The target was a DUF3168 domain-containing protein, of which the sequence used may represent a single domain: MKLLEAIVQFIQVNGLGNPGVDLFRGYMPAEIDTGTVVLARVPIEDDPYCRTKKGTFQVVTRAATGDLAHTKAAAIKKLLRLEGAEIGEVGFKFIIPKHEPLVYPRADGGQYEASVNYQFVADNWE

Its binding site combined helical surface with neighbouring strands and loops. The starting binder was a nanobody (VHH) with this sequence: EVQLVESGGGLVQPGGSLTLSCAASGSTSGINTMAWYRQAPGKKRELVAGITNGGIKVYMDSVKGRFTISRDNAKNSVYLQMNSLRAEDTAVYYCAASVLIPSGLIRMYWGQGTLVTVSS

A model of the two together, with the target as the first chain:
């Protein structure tokens, strides 16, 4: 998925994750104690009127404590505030975080997770 | 507005070395991360290396141990030292910068590219 590949690349180049090690798209392995996953939870909409794609994606950070998970999510949030950025194969018109990080304990471990949802509009990719 | 100008590309033999340079000019006060990307014919553009204004360095796996990124913040310049070059490193290399603009948003800027050819 070009959207998630672009977001992962942007997080990587800014020093906030290493793909395949602690930065994932679509799914984060259960054995990972500290890491980040980028998710597309709802279908991306084509906007044929504006020749764009729009939708949301989510970034979830996992860490040993809630403070650490929050800190990582907040750092990524400061990064994912874009206007007019070409990343990978995606030309973003904008990316906007929708809220402050939501922190919660992980159901089956001693770790915590933090999530942020993002809204985006991008040039139509084919 | 930021302008990026790459230099240092050329023809080099396998096993050889080359240093790429990229100078930023214009409204440079908001520059955060600078990076090198490359695009070989028929392939998509890929990250090679990046460096934050705090000095955190990132490399793609295939260049780790062979390439070194560095920057001079006073000159708004980034460098890529490429050693032990292979034919697979042949590509147009692009400099990129992410810039924090006054609105609090980030924009990306790209150079025009410099060609590196590794062949005997």
């Amino acid at each position: 998925m070009k959207l998630l590949e672009a977001i992962v690349q942007f997080i990587q180049v800014n020093g906030l994750g290493n793909p395949g090690v602690d930065l994932f798209r679509g799914y984060m392995p259960a054995e990972i104690d500290t890491g980040t996953v980028v998710l597309a939870r709802v279908p991306i909409e084509d906007d044929p009127y504006c020749r764009t794609k729009k939708g949301t994606f989510q970034v979830v950070t996992r860490a040993a404590t809630g403070d650490l998970a929050h800190t990582k999510a907040a750092a990524i949030k400061k990064l994912l505030r874009l206007e007019g950025a070409e990343i990978g194969e995606v030309g973003f018109k904008f990316i906007i975080p929708k809220h402050e990080p939501l922190v919660y304990p992980r159901a089956d471990g001693g770790q915590y997770e933090a999530s942020v949802n993002y809204q985006f509009v991008a040039d139509n990719w084919e | 507005e930021v302008q990026l100008v790459e230099s240092g590309g050329g023809l080099v033999q396998p096993g050889g070395s080359l240093t790429l340079s990229c100078a930023a000019s214009g409204s440079t006060s908001g520059i955060n991360t600078m990076a090198w990307y490359r695009q070989a014919p028929g392939k998509k553009r890929e990250l090679v290396a990046g460096i934050t204004n705090g000095g955190i360095k990132v490399y793609m796996d295939s260049v780790k141990g062979r390439f070194t990124i560095s920057r001079d913040n006073a000159k708004n310049s980034v460098y890529l030292q490429m050693n032990s070059l292979r034919a697979e490193d042949t590509a147009v290399y692009y400099c990129a910068a992410s810039v924090l603009i006054p609105s609090g948003l980030i924009r990306m800027y790209w150079g025009q590219g410099t060609l590196v050819t590794v062949s005997s």

All structures and binding effects described here were predicted by computation, and none was measured experimentally. Residues are numbered sequentially along each chain, not by an antibody scheme.

In the starting model, binder Thr33, Leu47, Thr52 and Val58 lay against the target helix bearing Gln12, Val13 and Asn14. Binder residues 105 to 108, in CDR3, ran alongside the target strand around Arg81 and Glu83. A script chose each round's edits and applied them to the parent sequence, the best design at that point.

In the first round, V58S, Y59W and L105E together were predicted to be severely damaging. In the parent sequence, Val58 had rested on target Gln12, Tyr59 had grazed it, and Leu105 had lain against target Arg81 and Glu83. The variant could not be placed reliably. Repulsion between the new glutamate and target Glu83 may have contributed, but the edits were not separated.

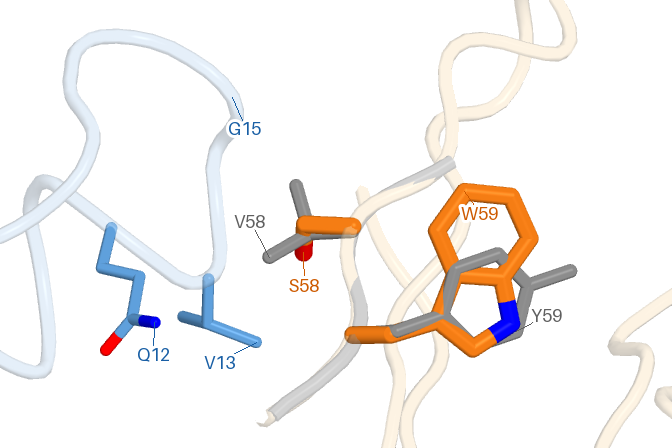
V58S and Y59W are overlaid on the parent pose near target Gln12, Val13 and Gly15, with old side chains in gray, new ones in orange and target residues in blue. In every panel, a dashed line is a polar contact in that particular model; some don't hold up in repeat predictions, and the text doesn't count them.

The second round combined T33S, I56T and V58Q, and predicted affinity decreased sharply. Binder Thr33 had touched target Val13 and hydrogen-bonded to Asn14, while binder Ile56 and Val58 had sat by target Gly15 and Gln12, respectively. No dependable complex emerged, perhaps because the smaller or more polar replacements offered the helix less nonpolar surface.

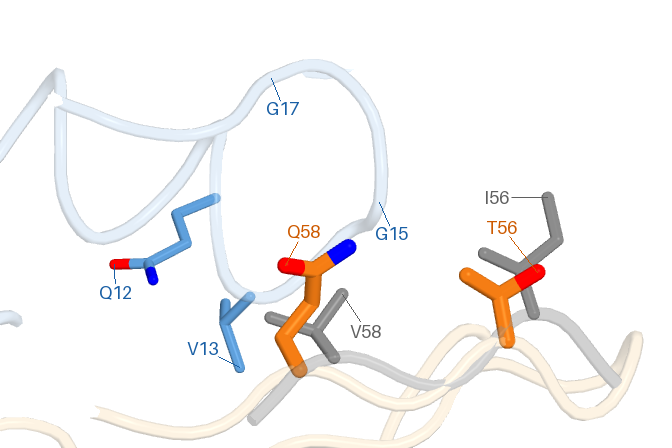
V58Q and I56T are shown with target Gln12, Val13, Gly15 and Gly17.

With I106H alone, the nanobody was predicted to bind far more weakly. Binder Ile106 had contacted target Leu79 and Leu82 while pairing its backbone with those of target Arg81 and Glu83. The polar imidazole may have been a poor partner for the leucines, although the variant's placement was too uncertain to show this.

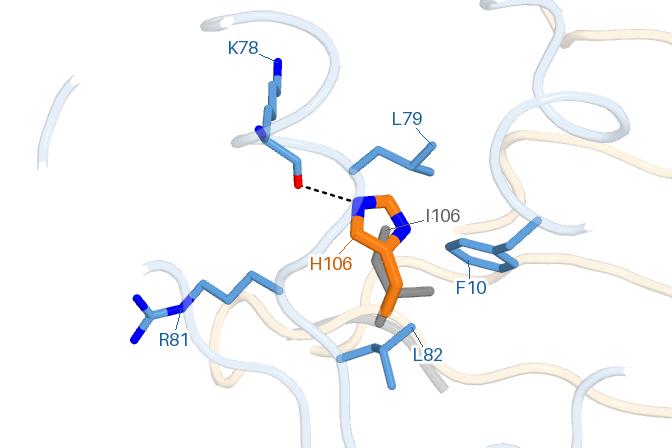
I106H is shown among target Phe10, Lys78, Leu79, Arg81 and Leu82.

The edit T33I, in round four, was predicted to be highly damaging. Isoleucine retains threonine's branched shape but replaces its hydroxyl with a larger nonpolar group. No reliable binding mode was found, so loss of the hydrogen bond to target Asn14, or crowding beside Val13, remained an inference.

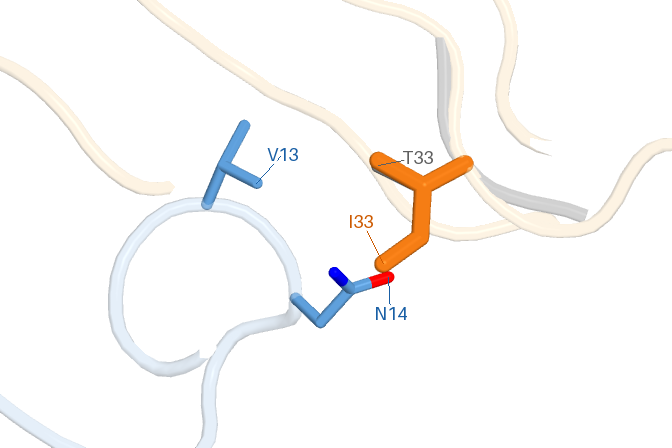
T33I is superimposed on the parent pose beside target Val13 and Asn14.

Round five introduced A35F, L105H and I106M, which greatly decreased predicted affinity. Binder Ala35 had only brushed target Val13, whereas Leu105 and Ile106 had held CDR3 against the target strand. The variant had no well-defined position, and the effect of added bulk at 35 could not be distinguished from that of altered CDR3 packing. The starting design remained the parent sequence.

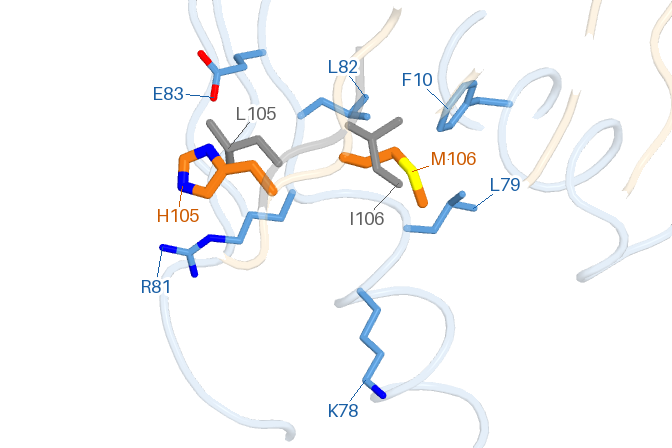
I106M and L105H are shown with target Phe10, Leu79, Arg81, Leu82 and Glu83.

In round six, V58T, S98L and I106R were jointly predicted to be advantageous, and all three entered the parent sequence. Binder Thr58 kept valine's contact with target Gln12, added a hydrogen bond to its backbone and reached Val13. Where binder Ser98 had scarcely met target Asn14, Leu98 settled against Phe10, giving that aromatic ring a hydrophobic partner.

Binder Arg106 gave up the contact with target Leu82, but retained Leu79 and the backbone pairing, and hydrogen-bonded to the backbone of target Lys78. Its long aliphatic stem may have supplied packing that histidine could not. Elsewhere, binder Ile56 closed onto target Gly15, and binder Met108 gained a backbone hydrogen bond with target Gly84. No single edit could be credited with the improvement.

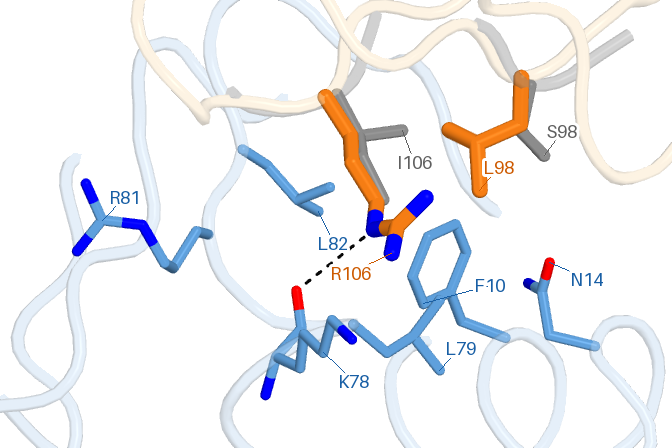
I106R and S98L are shown with target Phe10, Asn14, Lys78, Leu79 and Leu82.

Predicted affinity after R107T, in round seven, decreased steeply. Binder Arg107 had formed a salt bridge with target Glu83, which a short, neutral threonine cannot reproduce. The variant yielded no trustworthy complex, suggesting that this charge pair helped anchor CDR3.

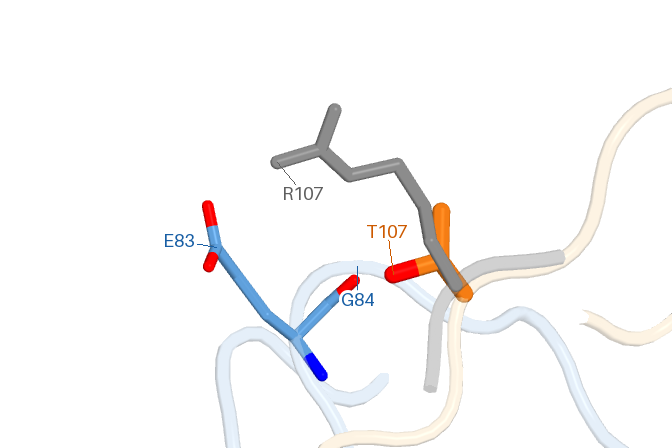
R107T is overlaid on the parent pose next to target Glu83 and Gly84.

The L105F variant of round eight was predicted to bind more tightly and became the parent sequence. Binder Phe105 preserved leucine's contacts with target Arg81 and Glu83 and extended to Leu82 and Ile96. The broader ring probably covered hydrophobic surface that leucine had left unused.

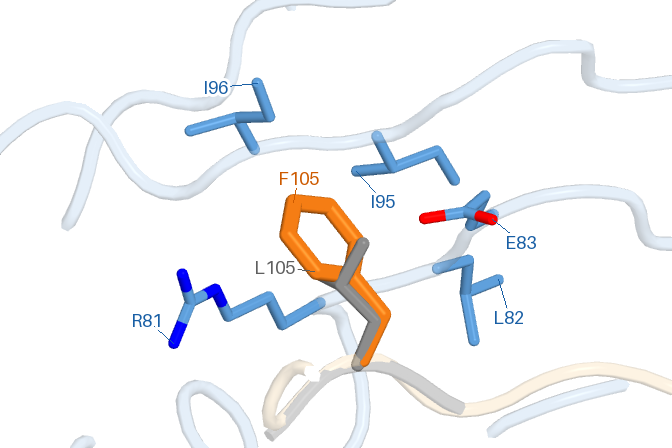
L105F is shown against target Arg81, Leu82, Glu83, Ile95 and Ile96.

Round nine made the edit T58W, which was predicted to be strongly damaging. Binder Trp58 still touched target Gln12 and Val13, reached Gln9 and hydrogen-bonded to Gln12. Further away, binder Tyr37 gained a hydrogen bond to the backbone of target Glu86, while binder Lys44 lost its packing against target Glu89. These contacts did not readily explain so large a loss.

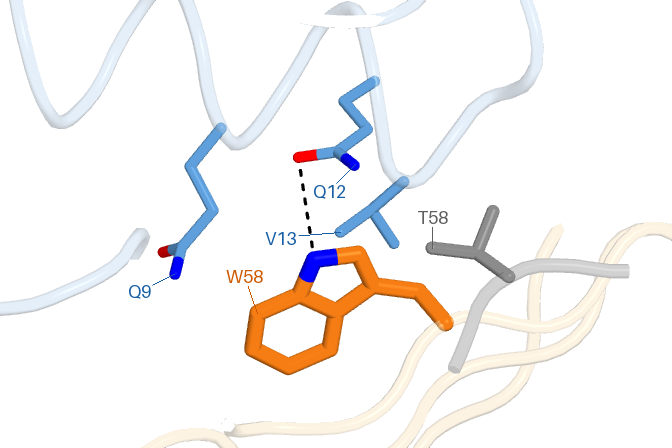
T58W is shown beside target Gln9, Gln12 and Val13.

In round ten, M108H was predicted to be tolerated, with essentially unchanged affinity, and was not carried forward. Binder His108 maintained the backbone bond to target Gly84 and the contact with Ala85, but exchanged methionine's packing against target Phe10 for a hydrogen bond to the Glu86 backbone. Binder Trp110 also came to rest on target Glu86. The gains and the loss may have roughly cancelled.

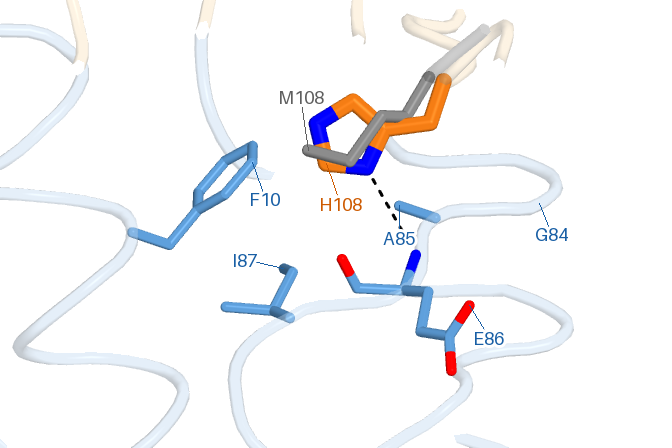
M108H is shown with target Phe10, Gly84, Ala85, Glu86 and Ile87.

Carrying S103M, F105D and R106F, the next variant was predicted to bind much more weakly. Binder Ser103 had made only glancing contact with target Arg81 and Glu83, whereas Phe105 and Arg106 had been closely engaged with that strand. The new contacts could not be established. Aspartate at 105 removed the ring and would have brought negative charge near target Glu83, a plausible cause that was not isolated.

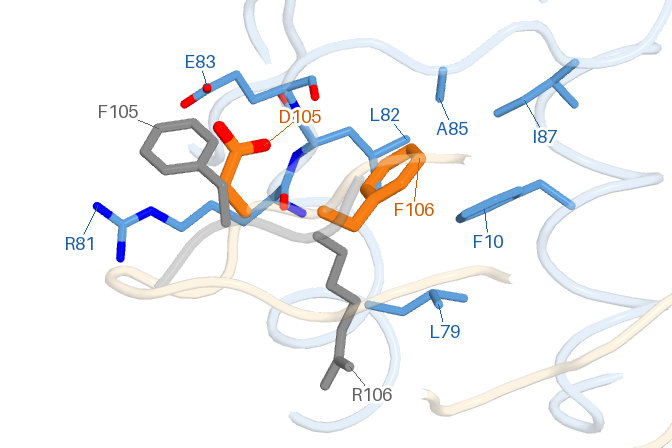
R106F and F105D are laid onto the parent pose near target Phe10, Leu79, Arg81, Leu82 and Glu83.

In round twelve, R106Y increased predicted affinity and was adopted into the parent sequence. Binder Tyr106 kept the contact with target Leu79 and the backbone pairing with Arg81 and Glu83. Arginine's hydrogen bond to target Lys78 disappeared, as did the packing of binder Ile56 against target Gly15, so the contacts alone did not account for the gain. A ring larger than histidine's may have suited target Leu79, while avoiding arginine's positive charge near Lys78 and Arg81.

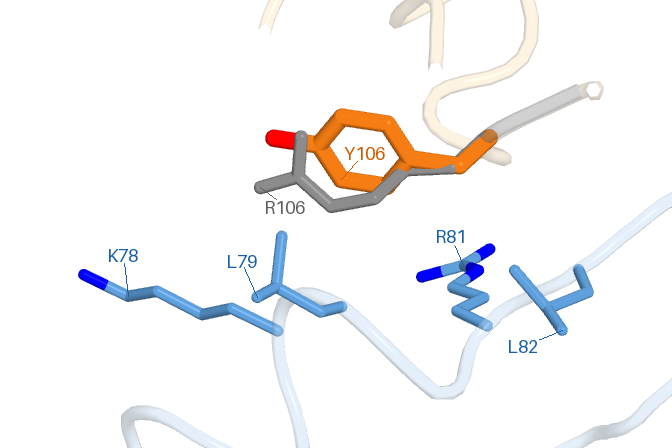
R106Y is shown among target Lys78, Leu79, Arg81 and Leu82.

The edit I56F followed and was predicted to be tolerated without clear benefit, leaving the parent sequence unchanged. Binder Phe56 lay against target Gly15, which isoleucine had only skimmed, but binder Thr58 lost contact with target Val13. One contact appeared to have been traded for another.

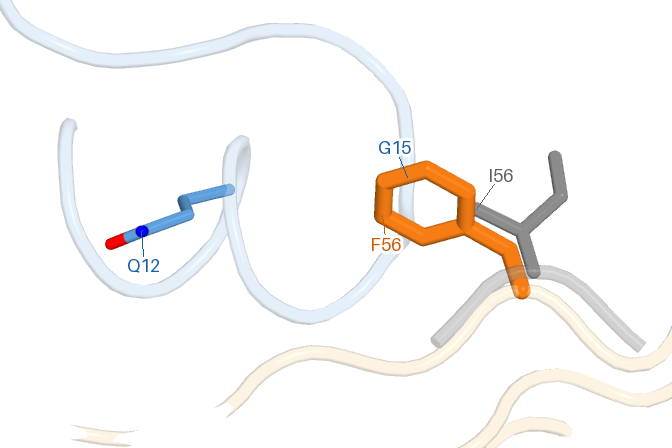
I56F is shown near target Gln12 and Gly15.

With L98M, in round fourteen, predicted affinity decreased and leucine was retained. Both side chains contacted target Phe10, but in the variant binder Arg107 lost a hydrogen bond to the backbone of target Glu83. Branched leucine may have supported the CDR3 conformation better than flexible methionine.

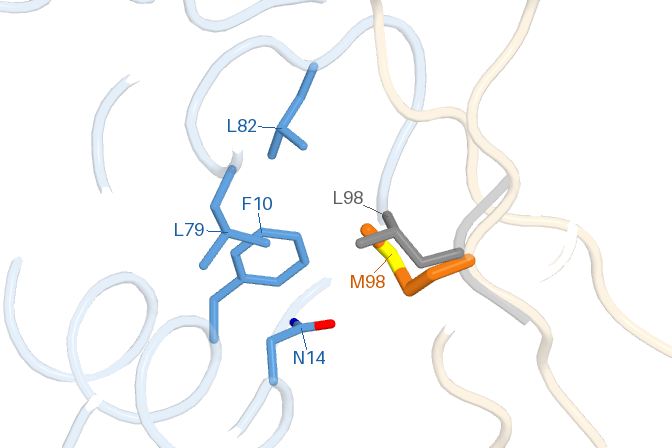
L98M is shown with target Phe10, Asn14, Leu79 and Leu82.

Round fifteen brought together N32R, L98S and R107Y, a combination predicted to be very damaging. Binder Asn32 had been only marginally in contact with target Leu79. The other edits removed the leucine that met target Phe10 and the arginine that paired with target Glu83. No credible binding mode remained, consistent with the single edits at 98 and 107, although each edit's share was unknown.

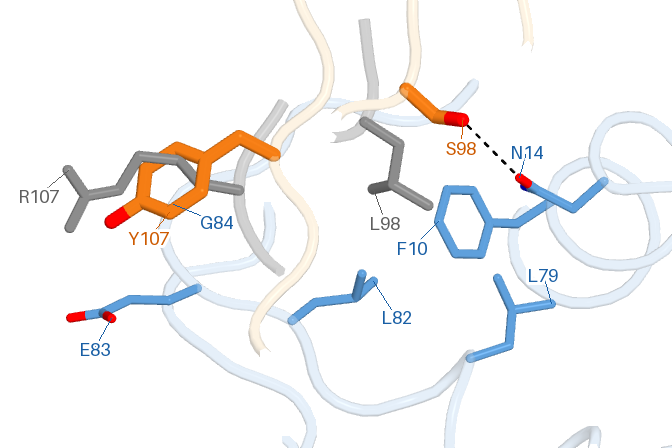
L98S and R107Y are shown with target Phe10, Asn14, Leu79, Leu82 and Glu83.

The best design overall came from round twelve. It carried V58T, S98L, L105F and I106Y relative to the start, had a confidently modelled interface and was predicted to bind far more tightly. Its sequence was: EVQLVESGGGLVQPGGSLTLSCAASGSTSGINTMAWYRQAPGKKRELVAGITNGGIKTYMDSVKGRFTISRDNAKNSVYLQMNSLRAEDTAVYYCAALVLIPSGFYRMYWGQGTLVTVSS

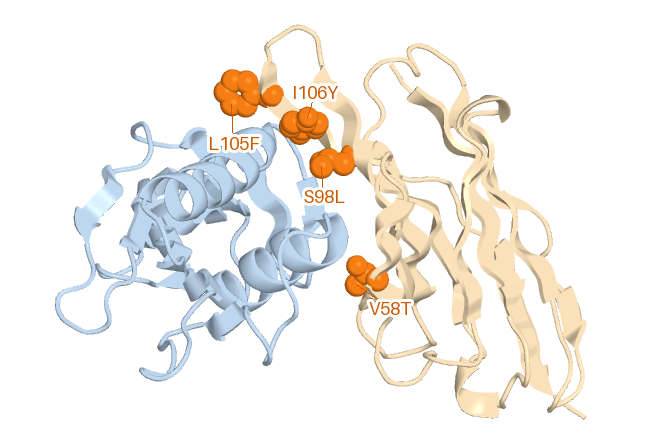
The whole final complex is shown with the target in pale blue, the binder in pale orange and the side chains that differ from the start as orange spheres.

Taken together, the predictions favored a binder whose CDR3 backbone paired with target Arg81, Glu83 and Gly84, supported by hydrophobic side chains and a salt bridge. The preferred binder residues were leucine at 98 against target Phe10, phenylalanine at 105 reaching target Leu82 and Ile96, tyrosine at 106 against target Leu79, and arginine at 107 opposite target Glu83. Along the helix, the favored design placed small, hydrogen-bonding threonines at 33 and 58, facing target Asn14 and Gln12. Framework Lys44 and Arg45 of the binder added salt bridges to target Glu89 and Glu86, although neither position was varied.

Binder positions 56 and 108 each accepted a substitution without gain. The predictions argued against isoleucine at 33, tryptophan at 58, methionine at 98, histidine at 106 and loss of the positive charge at 107. Acidic residues at 105 also appeared best avoided, though that evidence came only from combined edits.